# A helical minibinder against an archaeal Nmd3 N-terminal domain

A phenylalanine on a loop between a helix and a strand was the most distinctive residue of the site studied here. The target was an Nmd3 N-terminal domain-containing protein from a Candidatus Woesearchaeota archaeon, and the binder was an 82-residue minibinder. All structures and binding outcomes were computed predictions, and none came from an assay.

Target sequence: MKEGIYSNEGYFEAKLQIRPADKKIIDYALSEITKRKNVFIAKEVKLKTGIDFYITSYRFAVSLARNMKRKFGGEIKISRQLYTQHYLTSKLVYRITVLYRVKKQPL

Starting binder: NREERLRKYKKLYREAKKVFKIYKRYAKEDDARTIIIFENNLRKFKEAIEDPSISEEEKERLFRAQRSQYNWVLRNLYRLLQ

The two are predicted to dock like this:
């Protein structure tokens, strides 16, 4: 277990991956995150194949992905990893990856 | 204690505002999303630390998120200034 993940890595619960980089869908996701009280984007990672938003709430990330599928189609894949259990606090820390694959359709 | 935590939160807020102001001066068109994210996080963080209905645990969670984004933006600013 990497020490930096516990203490000083950017705090996040979920990584929302959008593939490929579709401007309309990315803008929608950004708008919805910015509207949600107490949910931050801890960082973003731009890729040629898409974008990753590191989000502080996994429940919101899953809900948002479901809304994106409802609104634009496409597919969702969710994977959950037991990240760690801090031996002093006994708390389980989970990180999830929510992959949203954009529907392959002309606009 | 609570006062030390509040001082810590306010210090991060002030530092993040300063860095954000500088970042906006040097940011390019493809940094527009980063500006939106950082500004939104700053607003939410300030509101949260001033809101008595938000638990101390939640304030600390938001502080860690704001610190992470602040550090990430600092690294990007360094590259912009080269």
């Amino acid at each position: 277990m990497k020490e930096g993940i516990y203490s000083n890595e950017g705090y996040f619960e979920a990584k929302l991956q959008i593939r490929p980089a579709d401007k309309k869908i990315i803008d929608y996701a950004l708008s919805e995150i910015t509207k949600r009280k107490n949910v931050f984007i801890a960082k973003e990672v731009k890729l040629k194949t898409g974008i990753d938003f590191y989000i502080t709430s996994y429940r919101f990330a899953v809900s948002l992905a479901r809304n994106m599928k409802r609104k634009f189609g496409g597919e969702i894949k969710i994977s959950r990893q037991l990240y760690t259990q801090h031996y002093l606090t006994s708390k389980l820390v989970y990180r999830i990856t929510v992959l949203y694959r954009v529907k392959k359709q002309p606009l | 204690n609570r006062e030390e935590r509040l001082r810590k939160y306010k210090k991060l807020y002030r530092e993040a505002k300063k860095v954000f102001k500088i970042y906006k001066r040097y940011a390019k068109e493809d940094d527009a999303r980063t500006i939106i994210i950082f500004e939104n996080n700053l607003r939410k963080f300030k509101e949260a630390i001033e809101d008595p209905s938000i638990s101390e645990e939640e304030k600390e969670r938001l502080f860690r998120a704001q610190r992470s984004q602040y550090n990430w933006v600092l690294r990007n600013l360094y590259r912009l200034l080269q």

In the starting model, binder helices 2 and 3 both rested on that phenylalanine, target F40. Helix 2 also lay against the target helix bearing L30 and T34 and reached the strand around E44, while helix 3 ran from target Y11 and E13 to A42 and K43. Each variant carried one binder mutation and was compared with the reference, the best design up to that point.

## The end of the target helix and the adjoining loop

Variant N40→S, modelled against the target, showed no appreciable change in predicted affinity. Binder N40, in helix 2, had packed on target T34 and hydrogen-bonded to its backbone. Serine kept the packing without the bond, suggesting that the bond was dispensable. The starting design remained the reference.

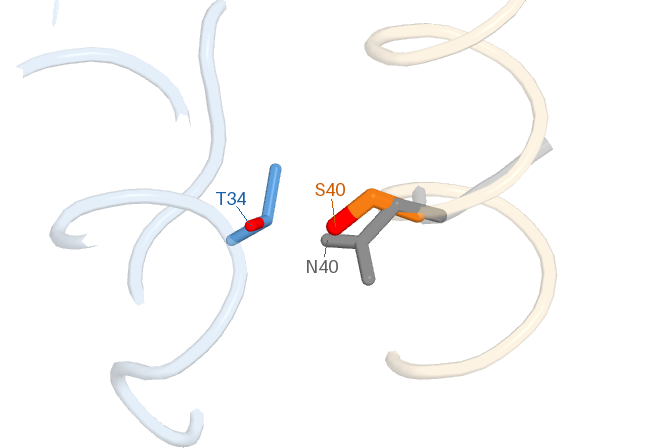
Binder N40→S beside target T34, with the old side chain in gray, the new one in orange and target residues in blue. In every panel, a dashed line is a polar contact in that particular model; some don't hold up in repeat predictions, and the text doesn't count them.

When I54→Y was examined, predicted binding was essentially unaffected. This binder loop residue had only grazed target N38, whereas tyrosine packed on target K37. The salt bridges from binder D51 to target K37 and from binder R61 to target E13 disappeared, so gains and losses may have cancelled. The mutation was not kept.

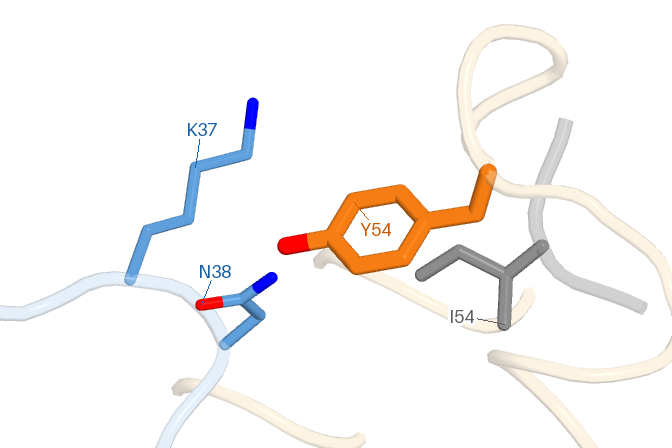
Binder I54→Y with target K37 and N38.

Checked in silico, N40→R looked like a large downgrade and was discarded. Arginine still packed on target T34 and formed a hydrogen bond with it, while binder I36 lost its contact with target L30. These small shifts did not explain the size of the loss. Since serine was tolerated, a long cation may have been ill-suited to a spot near target K35, R36 and K37.

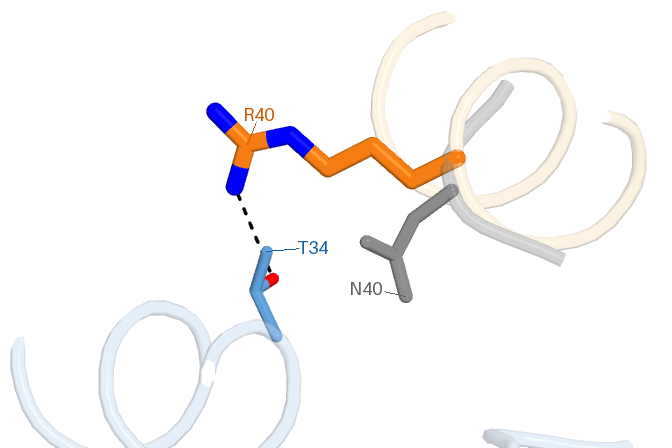
Binder N40→R beside target T34.

In this binder, K44→L reduced predicted binding and was dropped. The helix 2 lysine had packed on target T34 and F40 and donated hydrogen bonds to the backbone of target I33, T34, R36 and V39. Leucine packed on target K37 and F40 but could supply none of those bonds. Carbonyls left exposed at the end of a helix suit an ammonium group, so the loss of this cap was the likely cause.

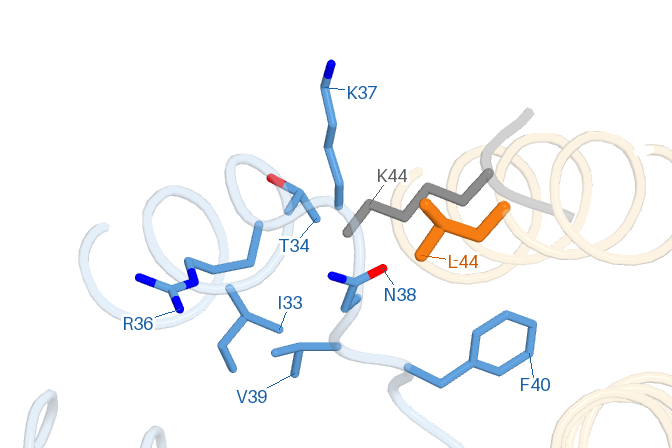
Binder K44→L with target I33, T34, R36, K37, N38, V39 and F40.

## The flanks and centre of the site

Variant R61→H gave a loss in computed affinity and was not retained. Binder R61, in helix 3, had formed a salt bridge with target E13. Histidine instead packed on target Y11 and T56 and hydrogen-bonded to the T56 backbone. A short, mostly neutral ring may have suited the surroundings of the acidic E13 less well than a flexible cation.

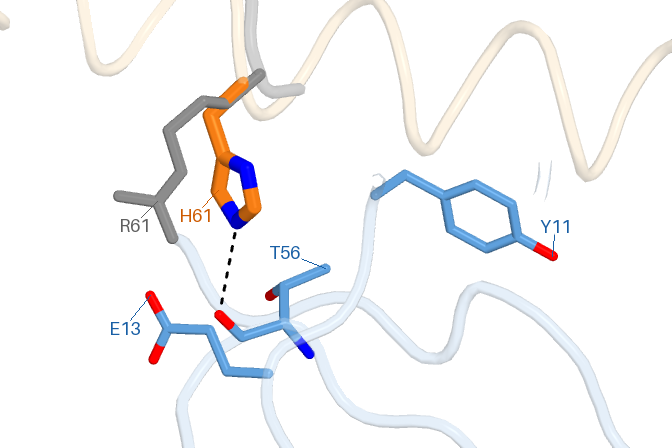
Binder R61→H with target Y11, E13 and T56.

With I37→K, predicted binding was sharply diminished, and the reference stood. Binder I37, in helix 2, had packed against target L30, I41 and E44. The lysine variant could not be placed on the target with confidence, so its contacts could not be read. Burying a charge against a largely nonpolar patch was a plausible reason.

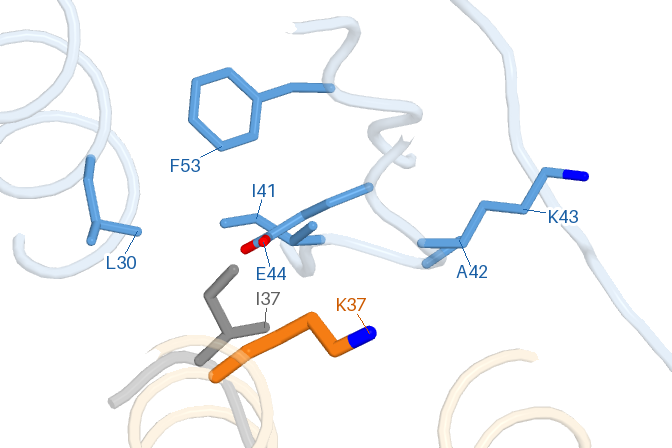
Binder I37→K with target L30, I41, A42, K43, E44 and F53.

In silico, D31→R looked like a wash and was set aside. Binder D31, in helix 2, had made only marginal contact with target K46, and arginine found no lasting partner. Tolerance of a charge reversal suggested that this position lay outside the working interface.

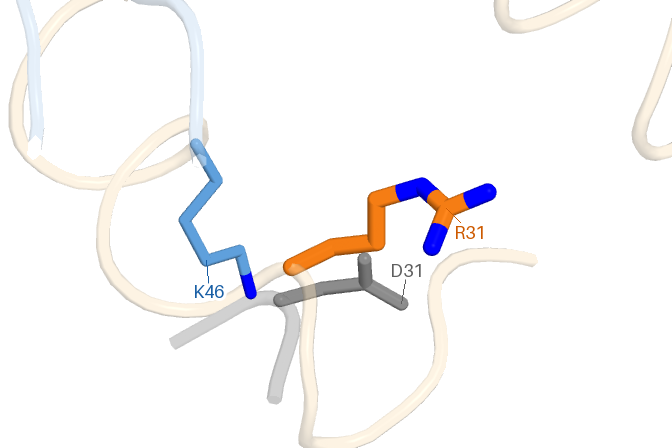
Binder D31→R near target K46.

The mutation E57→D did not alter predicted binding and was not adopted. Neither acid made a persistent target contact from this helix 3 position, so shortening the side chain had little to disturb.

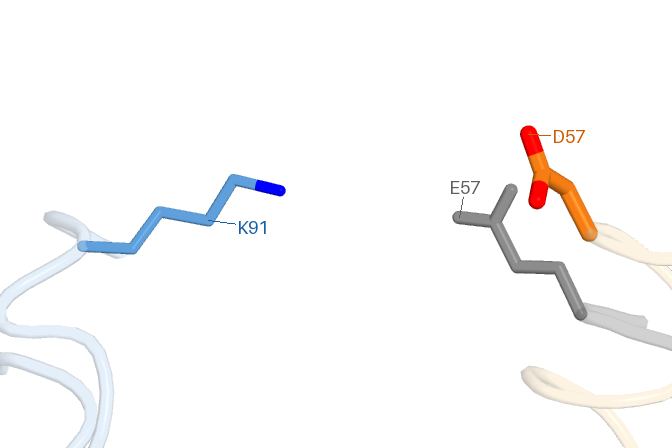
Binder E57→D with target K91.

Variant I54→D left computed affinity about the same, and the reference was unchanged. Aspartate replaced the glancing contact with target N38 by a salt bridge to target K37, while binder R61 again lost its bridge to target E13. As with tyrosine, a new contact from this loop brought no net benefit, perhaps because exposed contacts compete with water.

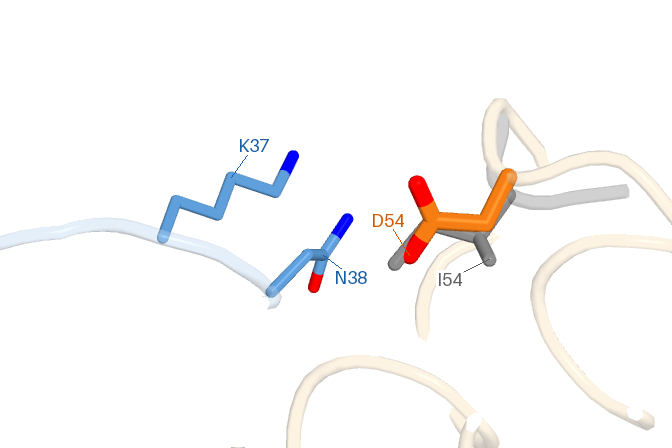
Binder I54→D with target K37 and N38.

## The strand edge and its neighbours

When N41→S was examined, predicted binding was enhanced, and this variant became the reference. Binder N41, in helix 2, had packed on target F40 and hydrogen-bonded to the backbone of target I41. Serine kept only the packing, but binder Q69 took over bonding to the I41 backbone, and binder A65 reached target Y11. The smaller side chain may have let helix 3 settle against the target, outweighing lost helix 2 contacts such as that of binder I37 with target L30.

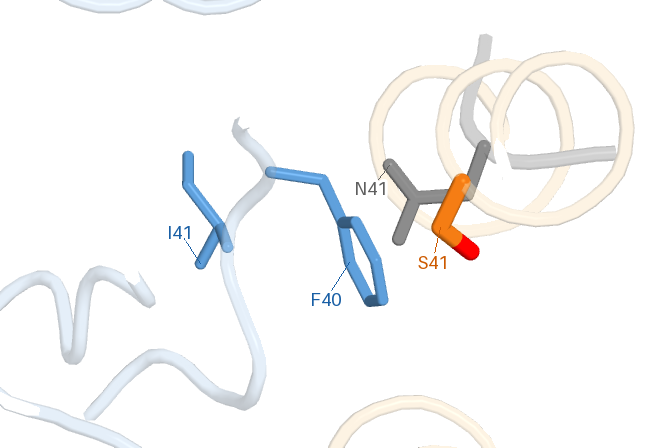
Binder N41→S with target F40 and I41.

Modelled on this new reference, R61→K looked neutral and was not kept. Arginine had by now added a hydrogen bond to the backbone of target T56 to its salt bridge with target E13, whereas lysine merely brushed E13. The bridge itself therefore seemed inessential. Together with the histidine result, this pointed to a preference for a flexible, positive side chain without a fixed partner.

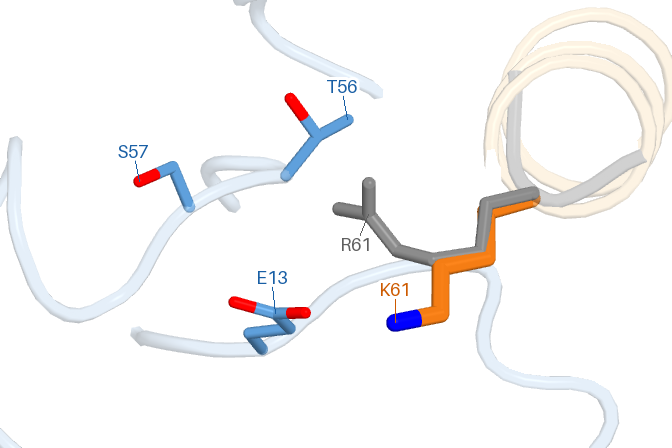
Binder R61→K with target E13, T56 and S57.

The mutation W72→Q reduced predicted binding and was rejected. The helix 3 tryptophan had lain across target K43 and E44. Glutamine kept the K43 contact and hydrogen-bonded to the E44 backbone, while binder R33 left target E44 for a salt bridge with target D27. The broad indole probably covered the aliphatic parts of K43 and E44 better, and may also have helped keep binder R33 in place.

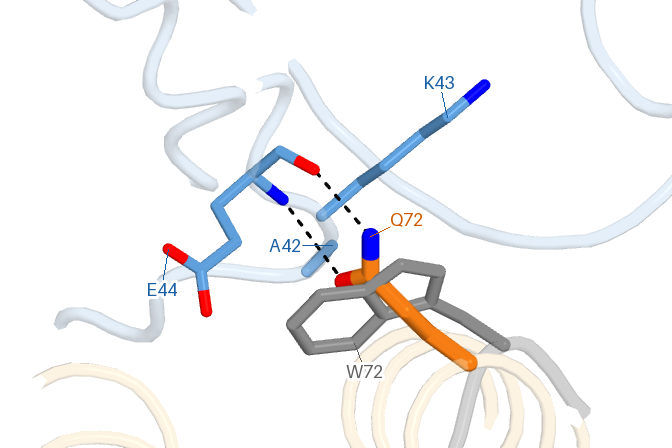
Binder W72→Q with target A42, K43 and E44.

Variant Q69→S showed a gain in predicted affinity and became the reference, carried forward together with N41→S. Binder Q69, in helix 3, had packed on target A42 and hydrogen-bonded to the backbone of target I41. Serine kept the packing and bonded to the backbone of A42 instead. A short hydroxyl side chain may have engaged the strand with less loss of flexibility. The gain came despite lost contacts, including the bond from binder N40 to the backbone of target T34.

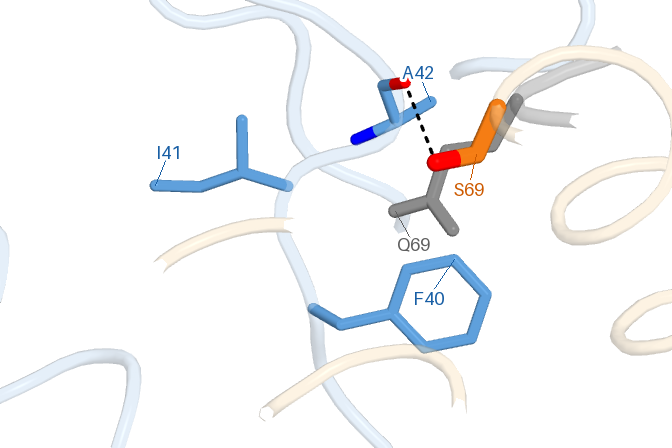
Binder Q69→S with target F40, I41 and A42.

With R33→M, predicted binding was greatly diminished, and the mutation was discarded. Binder R33, in helix 2, had packed on target I26, L30, E44 and F53 and formed a salt bridge with E44, despite lying close to the like charge of target K46. The methionine variant yielded no reliable bound arrangement. Methionine offers a long nonpolar chain but no charge, so the position probably needed arginine's polar tip as well as its stem.

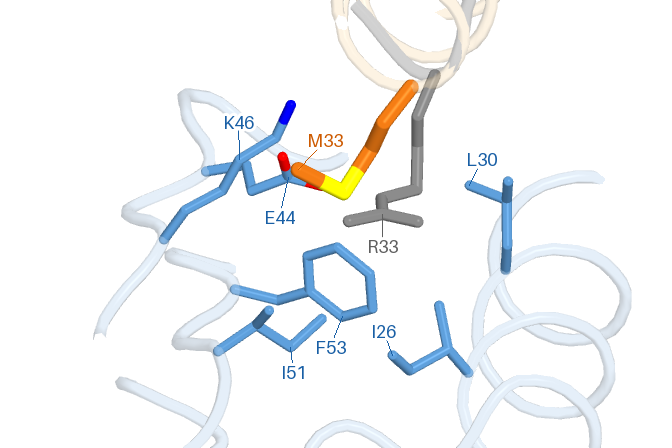
Binder R33→M, laid onto the earlier design's pose, with target I26, L30, E44, K46, I51 and F53.

## The margin of helix 3

Checked in silico, R67→K looked like an even trade and was not taken up. Neither residue held a steady target contact, and the exchange preserved the charge. Binder K44 lost its packing on target T34 without evident cost.

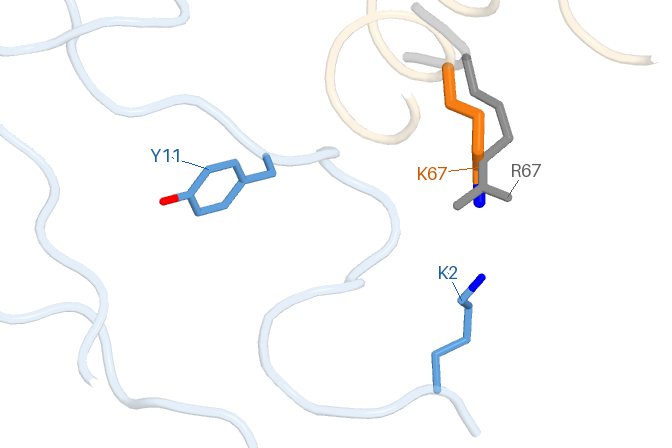
Binder R67→K with target K2 and Y11.

In this binder, E58→A did not appreciably alter predicted binding, and the reference stood. The glutamate had only skimmed target N38, and alanine made no stable contact. Binder R61 lost its salt bridge with target E13, again suggesting that this pairing contributed little.

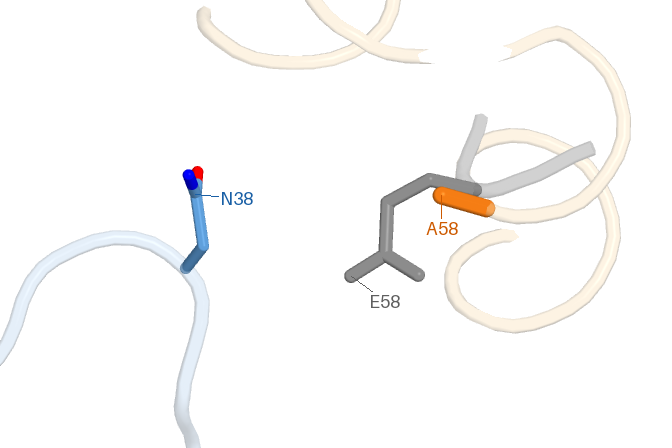
Binder E58→A near target N38.

## The resulting design

The best design overall carried N41→S + Q69→S. It was predicted to bind far better than the starting binder, and its interface was modelled with confidence.

Final binder: NREERLRKYKKLYREAKKVFKIYKRYAKEDDARTIIIFENSLRKFKEAIEDPSISEEEKERLFRAQRSSYNWVLRNLYRLLQ

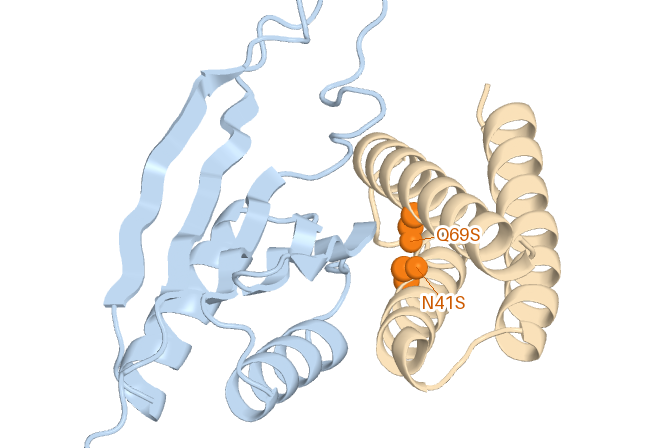
The whole final complex, with the target in pale blue, the binder in pale orange and the side chains that differ from the start as orange spheres.

## What the target wants from a binder

The predictions favored three anchors on binder helix 2. These were an arginine at 33 to cover target I26, L30 and F53 and pair with E44, a nonpolar residue at 37 against target I41, and a lysine at 44 to cap the backbone at the end of the target helix. On helix 3, they favored a large aromatic at 72 across target K43 and E44, and arginine or lysine at 61 near target E13.

Where the binder met target F40 to A42, small polar side chains were favored, with serine at both 41 and 69. The gain at 69 was seen only with S41 already present. Binder position 40 accepted asparagine or serine, while the mutations tried at the peripheral positions 31, 54, 57, 58 and 67 made little predicted difference.

The predictions argued against a charge at binder position 37, a long cation at 40, histidine at 61, glutamine in place of the aromatic at 72, and nonpolar replacements for R33 or K44. Close fit at the centre appeared to matter more than added contacts at the rim.